The target is the PpiC domain of the periplasmic chaperone PpiD from Haemophilus ducreyi.

Target sequence: KGETHLAHIQLANEEKAKQVAEALKQGTDFAMLANDTSTDSLSAQQGGDLGWTKAGIFPEIFEQTANALAINEVSEPVKVDNNYHIIKVLD

Starting antibody Fv, numbered sequentially along each chain: VH: QVQLVQSGAEVKKPGASVKVSCKASGYSITFFENNWVRQAPGQGLEWMGWILPGLDLINYAQKVQGRVTMTADTSTSTAYMDLRSLRSDDTAVYYCARFPGYGKSSEVRGKSVWGQGTTVTVSS VL: DIVMTQTPLSLSVTPGQPASISCKSSQSLVDRDGDNQLYWYLQKPGQPPQLLIYEASNRASGVPDRFSGSGSGTDFTLKISRVEAEDVGIYYCMQRVQYPYTFGQGTKVEIK

Predicted structure:
Amino acid sequence: KGETHLAHIQLANEEKAKQVAEALKQGTDFAMLANDTSTDSLSAQQGGDLGWTKAGIFPEIFEQTANALAINEVSEPVKVDNNYHIIKVLD
Amino acid sequence: QVQLVQSGAEVKKPGASVKVSCKASGYSITFFENNWVRQAPGQGLEWMGWILPGLDLINYAQKVQGRVTMTADTSTSTAYMDLRSLRSDDTAVYYCARFPGYGKSSEVRGKSVWGQGTTVTVSS
Amino acid sequence: DIVMTQTPLSLSVTPGQPASISCKSSQSLVDRDGDNQLYWYLQKPGQPPQLLIYEASNRASGVPDRFSGSGSGTDFTLKISRVEAEDVGIYYCMQRVQYPYTFGQGTKVEIK
């Protein structure tokens, strides 16, 4: 319907984001890392799950990054405002 | 080429501590979950926890929480498991292991590496 | 804790005959990505466990095609189409969908 099911890990600085991204590349579970490292307290406890969202809810850079991902694909860290995000498409 | 090599067998008395080392070669332990699993004589496998050194993350099994400390030295690619206040039912072979990775990458998803095991015997 | 129940606990097989091992979990092993977090290991005498099957149905590299895994959710099966002498050992299923990671109690496979 024009909604996407997204998750993310929000991190305060680039170095931490790179470290989390490296752990993800080595096969660490996304939901676990979100729970343990994400600064977005609302989604962190839910494995980074942001729920089903419509276009226009997030900053343009966030949405552009998400739109380039396949289902279950995880992005490189991307800077959004004052934070870094690692984004995953769930559905 | 990829392997985990553990320290040698230990005999301990109840109440003592033991520290088992696990040195990785062929890969860096920094961004992997470094698991510890034990096996009591004639028994099955029991997961004890893991450490992910590069993120300072640790997860201990509830059953051993409070008695176990897992650490790592990334410069020597060596993980450690320290078990304190030993009891006779801690007698087991202790393994370190890298479990298969999550995600869609074929490089890590179907691969698992285990150390040779370290026998720890706790007897009075 | 998720309880992993294997049956049978012991299996004596004539060489060349099939063997089948069941692993049932007390809760679903499907993770947030829809993957079954169920793993089969073989522990040969005197050796650490070695991975046979990952995510319920995929053979690990170097594992012969006589080994196959199937099932989803809570019911899983490992099959050996023709048992050989080198297949002797204890087979374990393992889940890692939630902490603590848990193993089945093991199935000892012997040649008779």

All structures and shifts in binding described here are computed, and none has been confirmed by measurement.

What does heavy-chain p.Gly101Asn, in CDR-H3, do to the starting design?

Prediction: The variant ranks far worse. Gly101 only grazes target Gly27, and with asparagine the model finds no reliable binding arrangement. The loop may need glycine's small size or flexibility here. The starting design stays.

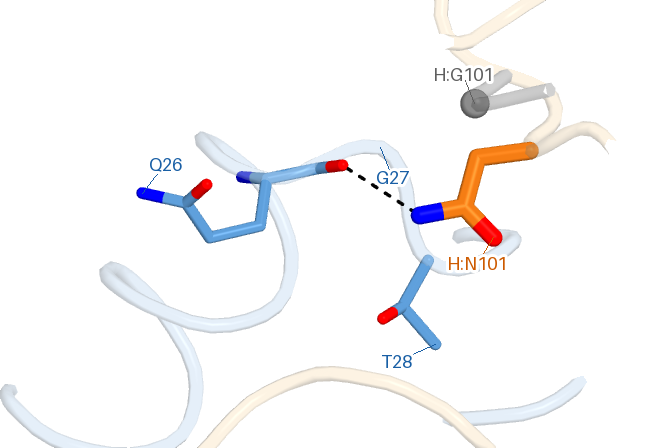
Heavy-chain p.Gly101Asn beside target Gln26, Gly27 and Thr28, with the old side chain gray, the new one orange and target residues blue. Here and below, any dashes link polar atoms that lie close in one sampled model; the description keeps to bonds found in a majority of the models.

How does heavy-chain p.Leu55Val fare together with light-chain p.Arg32Asn?

Prediction: Predicted binding is reduced, and both changes are dropped. In CDR-H2, valine still rests on the target helix at Gln19 and Val20. In CDR-L1, Arg32 lay against target Gln46 and hydrogen-bonded to its backbone, whereas the shorter asparagine merely brushes Ala31. That lost reach is a plausible cause, though neither change is tested alone.

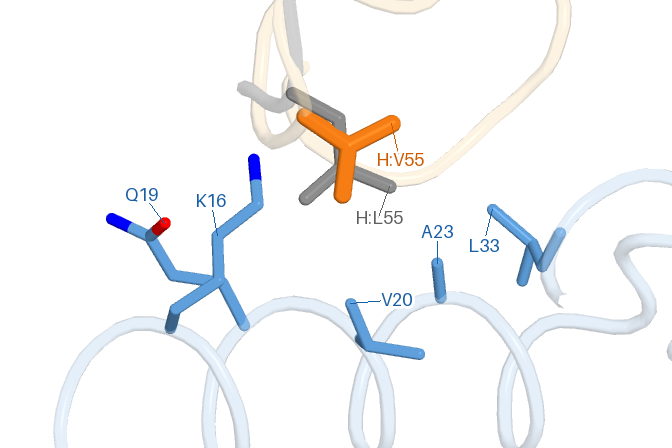
Heavy-chain p.Leu55Val with target Lys16, Gln19, Val20, Ala23 and Leu33.

What about the conservative heavy-chain pair p.Leu52Val/p.Lys104Arg?

Prediction: It comes out far behind the starting design. Leu52 and Lys104 have only glancing contact with target Thr28 and Asn72, respectively, yet the variant cannot be placed with confidence. The contacts do not explain why.

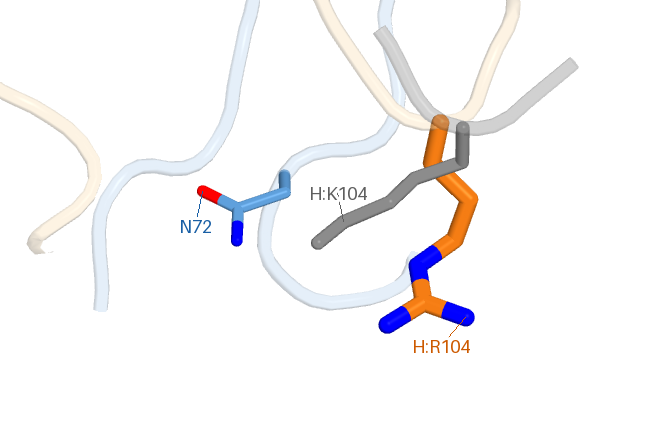
Heavy-chain p.Lys104Arg near target Asn72.

Suppose CDR-H3 takes heavy-chain p.Tyr102Gln/p.Gly103Arg/p.Ser105Asn?

Prediction: The modelled interface deteriorates, so the starting design stands. Gln102 keeps tyrosine's backbone hydrogen bond to target Gly27 and its contact with Asp29, but gives up packing on Gly27 and Thr28. Where glycine made no lasting contact, Arg103 lies across target Leu24, Gly27, Thr28 and Val74 and bonds to the backbones of Leu24 and Gly27. Position 105 stays off the target. Contacts alone do not account for the decline.

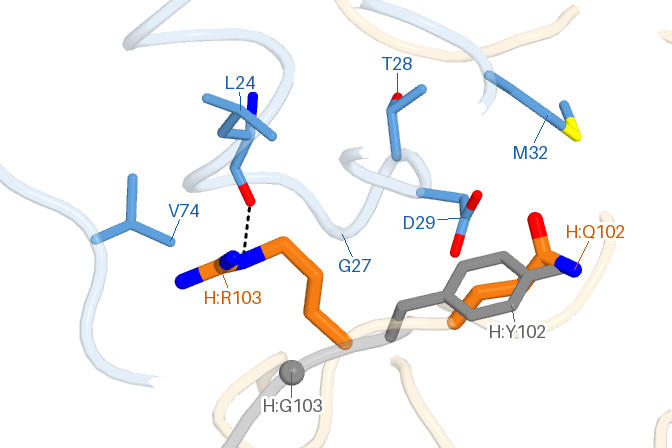
Heavy-chain p.Tyr102Gln/p.Gly103Arg with target Leu24, Gly27, Thr28, Asp29 and Val74.

And if the heavy-chain combination is p.Tyr102Gln/p.Gly103Arg/p.Arg109Tyr?

Prediction: Predicted binding is improved, making this the best design so far. Gln102 behaves as before, and Arg103 again covers the same target patch and bonds to the Leu24 backbone. Arginine suits a helix end, where backbone carbonyls lie exposed. Heavy-chain Ser106 gains a hydrogen bond to the target Gln26 backbone, although light-chain Asp33 comes near the like-charged target Asp29.

Position 109 has no stable target contact with either residue. The contrast with the previous variant lies at positions 105 and 109, which may act through loop shape.

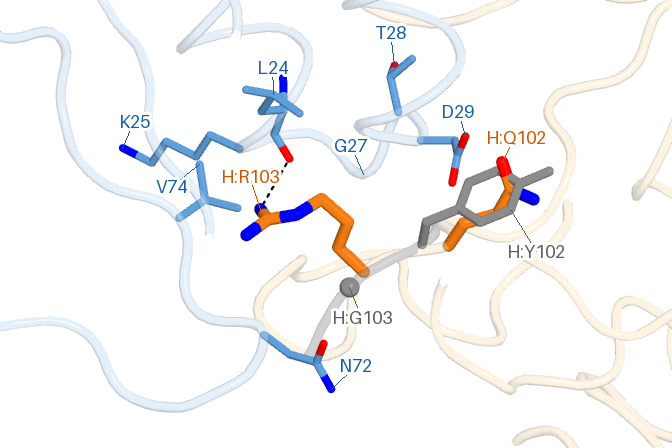
Heavy-chain p.Tyr102Gln/p.Gly103Arg with target Leu24, Gly27, Thr28, Asp29 and Val74.

On this new background, what follows from heavy-chain p.Phe31Tyr/p.Gln102Arg?

Prediction: The variant is less likely to bind, by the model, and is set aside. Tyr31 in CDR-H1 covers target Gln19, Glu22 and Ala23 as phenylalanine did. Arg102 keeps glutamine's contacts without forming a salt bridge to target Asp29.

Elsewhere, heavy-chain Leu52 gains target Ala23, and light-chain Tyr99 takes over Met32 from heavy-chain Trp50. Heavy-chain Arg103 loses its packing on Gly27 and Ser106 its hydrogen bond, suggesting a less favorable seating.

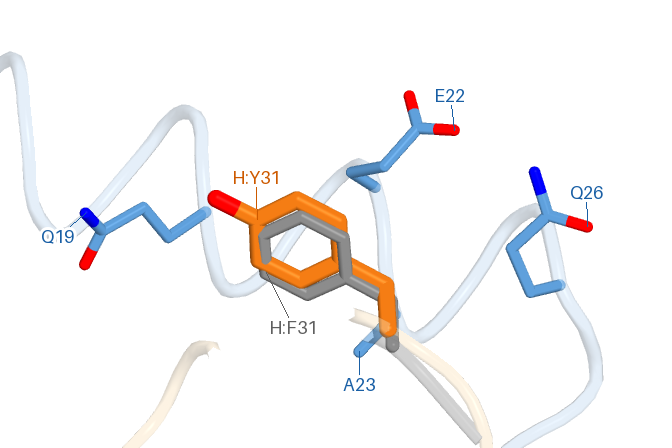
Heavy-chain p.Phe31Tyr with target Gln19, Glu22, Ala23 and Gln26.

Where does heavy-chain p.Leu57Val/p.Arg103Tyr/p.Ser106Asn land?

Prediction: Far behind the best design so far, with no dependable modelled complex. The changes touch Leu57, which rested on target Asp36, and both Arg103 and Ser106, which bonded to the target backbone at the helix end. Their separate effects cannot be read from this variant.

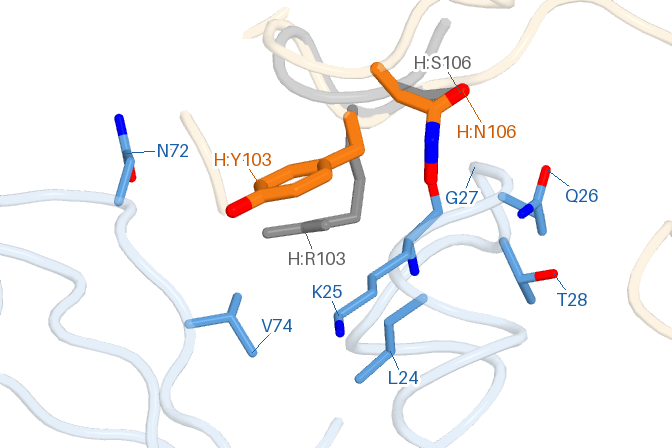
Heavy-chain p.Arg103Tyr/p.Ser106Asn with target Leu24 through Thr28, Asn72 and Val74.

What happens with heavy-chain p.Arg103Glu/p.Ser106Arg/p.Val108Leu?

Prediction: Predicted binding is greatly reduced, and nothing is kept. Glu103 leaves target Leu24, forms a salt bridge with Lys88 and bonds to the Phe30 backbone, but sits near the negative Asp29. Arg106 trades serine's Gln26 bond for the Leu24 backbone and lies along Leu24, Lys25 and Gly27. Leu108, like valine, hardly reaches Gln26, and light-chain Arg32 loses target Gly47. Charge repulsion may outweigh the new bonds.

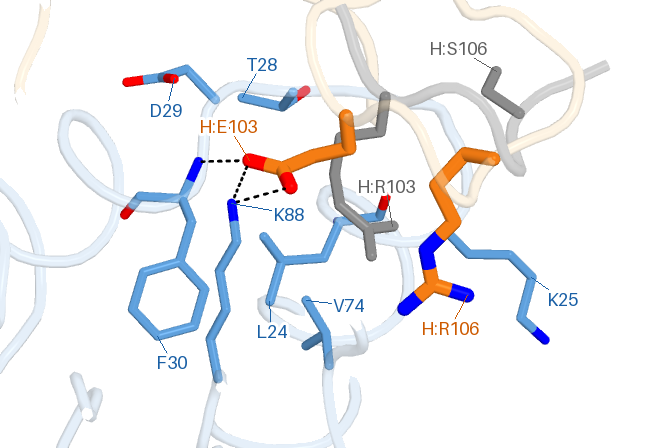
Heavy-chain p.Arg103Glu/p.Ser106Arg with target Leu24, Lys25, Asp29, Phe30 and Lys88.

What does heavy-chain p.Val108Thr do by itself?

Prediction: The modelled interface improves, and this becomes the best design so far. Valine only skimmed target Gln26. Threonine has nearly the same shape but carries a hydroxyl, and it hydrogen-bonds to the Gln26 backbone. Heavy-chain Ser106 gives up its own bond there, so position 108 seems the better place to supply one.

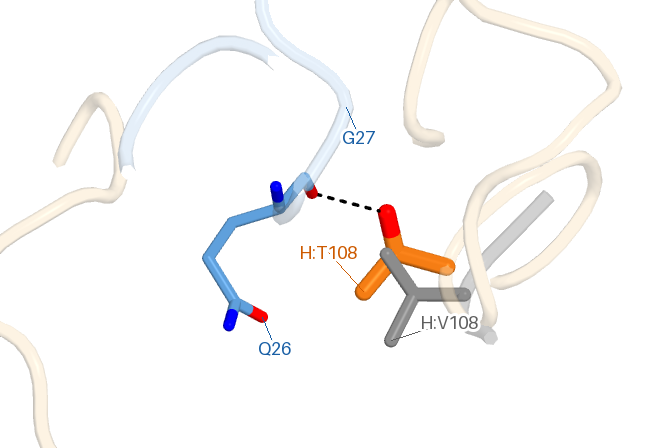
Heavy-chain p.Val108Thr beside target Gln26 and Gly27.

How does the model respond to light-chain p.Arg32Met?

Prediction: Predicted binding is essentially unchanged, and arginine stays. Methionine loses target Gln46 and its backbone bond, keeps Gly47, and adds packing on Ala31, Asp49 and Leu90. Light-chain Tyr99 gains target Met32, and light-chain Asp33 moves away from target Asp29, while heavy-chain Arg103 loses Thr28 and a backbone bond to Gly27. The gains and losses appear to cancel.

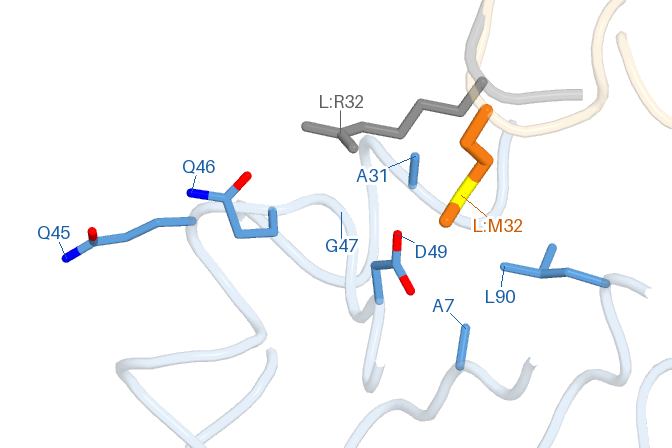
Light-chain p.Arg32Met with target Ala31, Gln46, Gly47, Asp49 and Leu90.

What comes of an aromatic ring in CDR-H2, through heavy-chain p.Leu55Tyr?

Prediction: The variant ranks far worse and is discarded. Leu55 fits against target Gln19 and Val20, with its backbone bonded to Lys16. With tyrosine, no convincing complex emerges. Since the smaller valine kept that packing, the ring is probably too bulky.

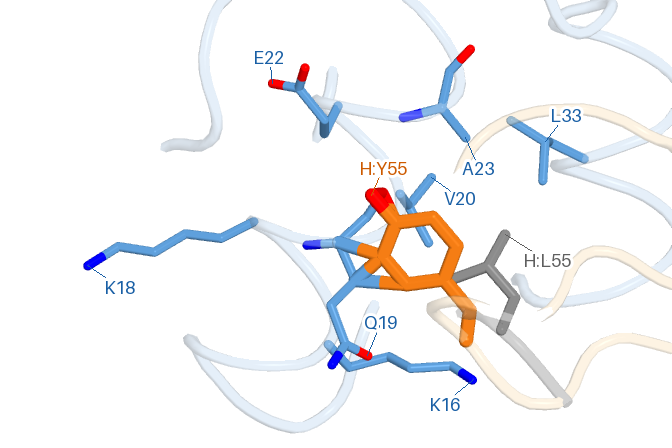
Heavy-chain p.Leu55Tyr with target Lys16, Gln19, Val20, Ala23 and Leu33.

How about heavy-chain p.Phe31Gly/p.Gly54Tyr?

Prediction: This pair is much less likely to bind, by the model, and is not kept. It strips away the ring covering target Gln19, Glu22 and Ala23, and adds one where Gly54 just grazed Gln19. The binding arrangement becomes uncertain, and either lost packing or crowding could be responsible.

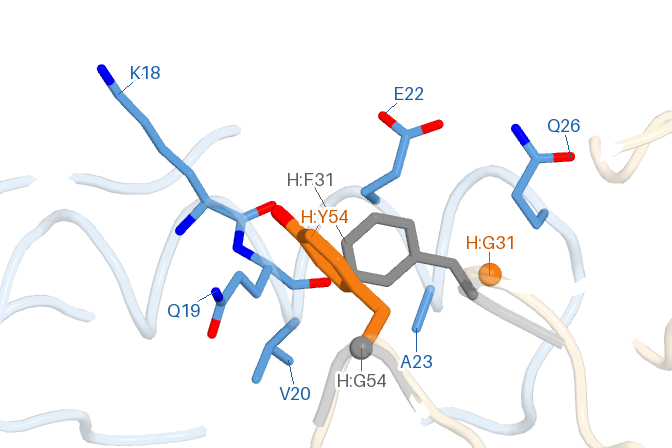
Heavy-chain p.Phe31Gly/p.Gly54Tyr, laid onto the earlier design's pose, with target Gln19, Glu22 and Ala23.

What if heavy-chain p.Leu52Lys/p.Thr108Asp joins light-chain p.Tyr99Leu?

Prediction: The combination falls far behind the best design so far, and the model cannot position it reliably. Charges replace Leu52, at the edge of target Thr28, and Thr108, which bonded to Gln26. Light-chain Tyr99 in CDR-L3 only brushed target Met32. No single cause can be assigned.

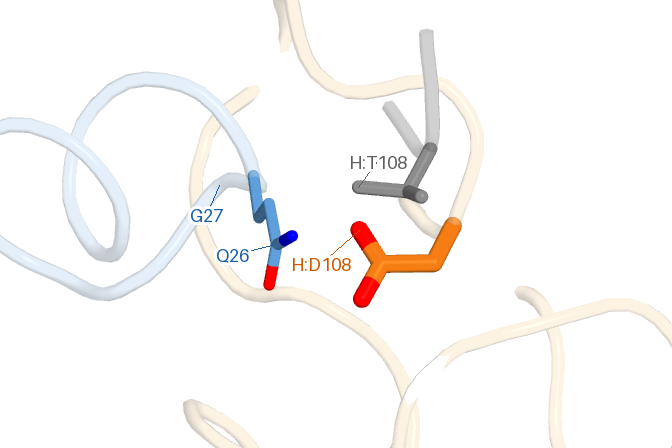
Heavy-chain p.Thr108Asp beside target Gln26 and Gly27.

And heavy-chain p.Thr108Asp alone?

Prediction: The modelled interface deteriorates sharply, so threonine stays. Aspartate merely skims target Gln26 and Gly27, and the hydrogen bond is gone, as expected if the partner is a backbone carbonyl needing a donor. Heavy-chain Gln102 also loses target Asp29, and Arg103 loses Thr28 and its backbone bond to Gly27.

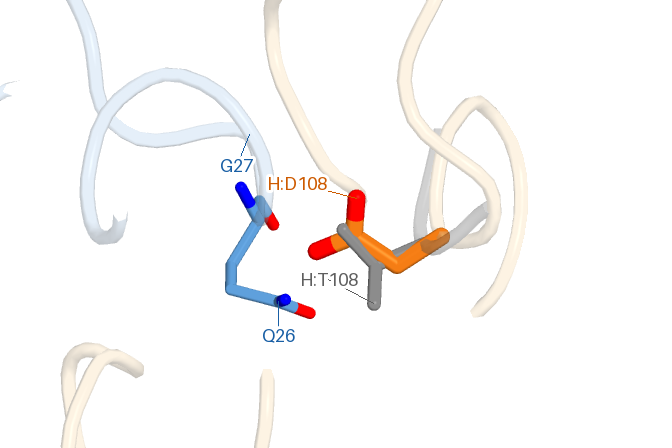
Heavy-chain p.Thr108Asp, as a lone change, with target Gln26 and Gly27.

What is the effect of heavy-chain p.Gly54Asn/p.Gly101Asp with light-chain p.Arg32Ser?

Prediction: Predicted binding drops steeply, and all three are dropped. No trustworthy complex forms once the glycines bordering target Gln19 and Gly27 gain side chains and the arginine reaching Gln46 and Gly47 is shortened. The result agrees with the earlier change at Gly101, without isolating that position.

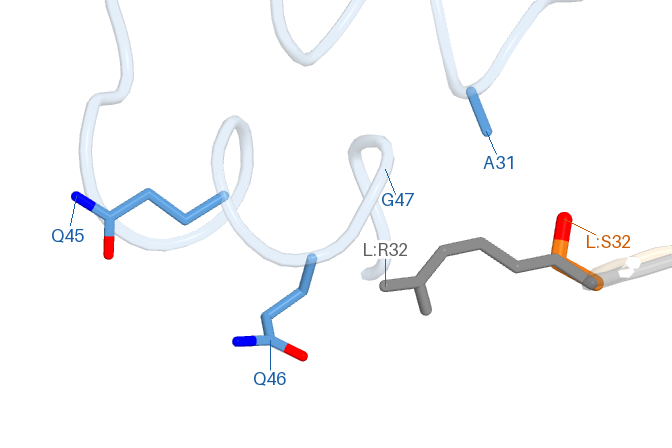
Light-chain p.Arg32Ser, laid onto the earlier design's pose, with target Ala31, Gln45, Gln46 and Gly47.

What does heavy-chain p.Arg103Tyr do on its own?

Prediction: It ranks far worse, and arginine is retained. Tyrosine rests only on target Gly27, losing the hydrogen bonds and the packing on Leu24, Thr28 and Val74. Light-chain Tyr99 gains target Met32, which does not compensate. A rigid ring apparently cannot reproduce arginine's flexible reach and donor groups.

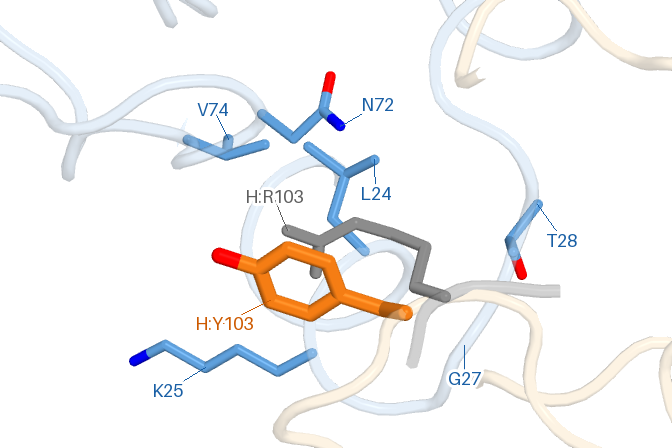
Heavy-chain p.Arg103Tyr with target Leu24, Gly27, Thr28 and Val74.

How does heavy-chain p.Phe32Leu fare with light-chain p.Tyr99His?

Prediction: The pair comes out ahead and is carried forward. In CDR-H1, Phe32 packed against target Gln26, while leucine only brushes Gln26 and Thr28. His99, like tyrosine, barely reaches target Met32, and heavy-chain Arg103 loses its backbone bond to Gly27. The contacts do not explain the gain, and neither change can be credited alone.

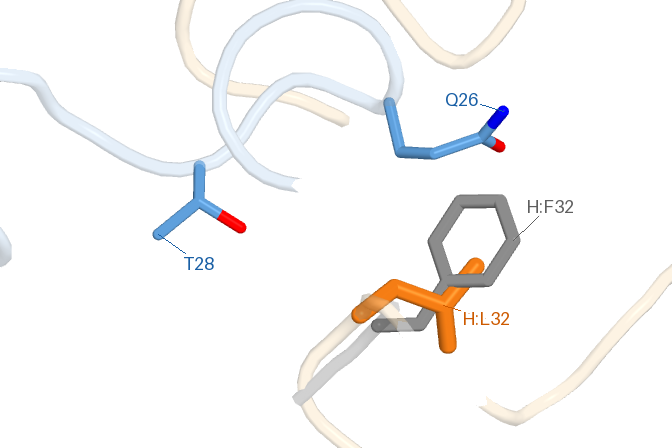
Heavy-chain p.Phe32Leu with target Gln26 and Thr28.

That variant is the overall best, ranking far better than the start with a confidently modelled interface. It carries heavy-chain p.Phe32Leu/p.Tyr102Gln/p.Gly103Arg/p.Val108Thr/p.Arg109Tyr and light-chain p.Tyr99His.

Final sequence: VH: QVQLVQSGAEVKKPGASVKVSCKASGYSITFLENNWVRQAPGQGLEWMGWILPGLDLINYAQKVQGRVTMTADTSTSTAYMDLRSLRSDDTAVYYCARFPGQRKSSETYGKSVWGQGTTVTVSS VL: DIVMTQTPLSLSVTPGQPASISCKSSQSLVDRDGDNQLYWYLQKPGQPPQLLIYEASNRASGVPDRFSGSGSGTDFTLKISRVEAEDVGIYYCMQRVQHPYTFGQGTKVEIK

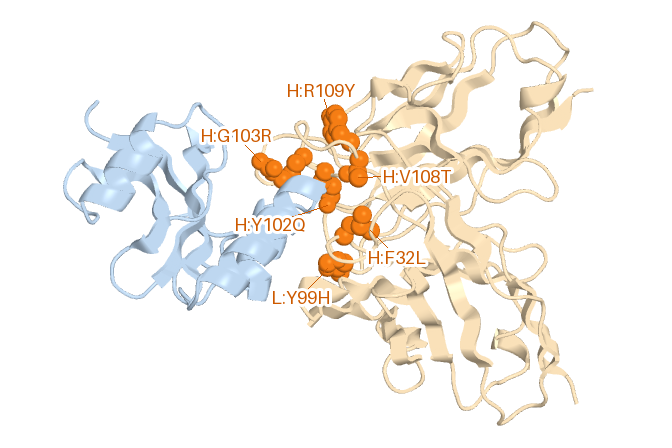
The whole final complex, with the target pale blue, the binder pale orange and side chains that differ from the start as orange spheres.

So what does this target want from a binder? The predictions favor hydrogen-bond donors to the backbone where its helix ends: heavy-chain Arg103 for target Leu24 and Thr108 for Gln26, with the backbone of Gln102 holding Gly27. Around these, the favored design keeps hydrophobic heavy-chain residues against the target helices: Phe31 on Gln19, Glu22 and Ala23, Leu55 on Gln19 and Val20, Trp50 on Met32 and Leu57 on Asp36.

On the light chain, a long side chain, arginine or methionine, suits position 32, and Asp33 pairs with target Lys88, although it and light-chain Asp31 remain near the like-charged target Asp29. In the heavy chain, the predictions argue against replacing Gly101, against tyrosine at 55 or 103, and against an acidic residue at 108 or, less certainly, at 103.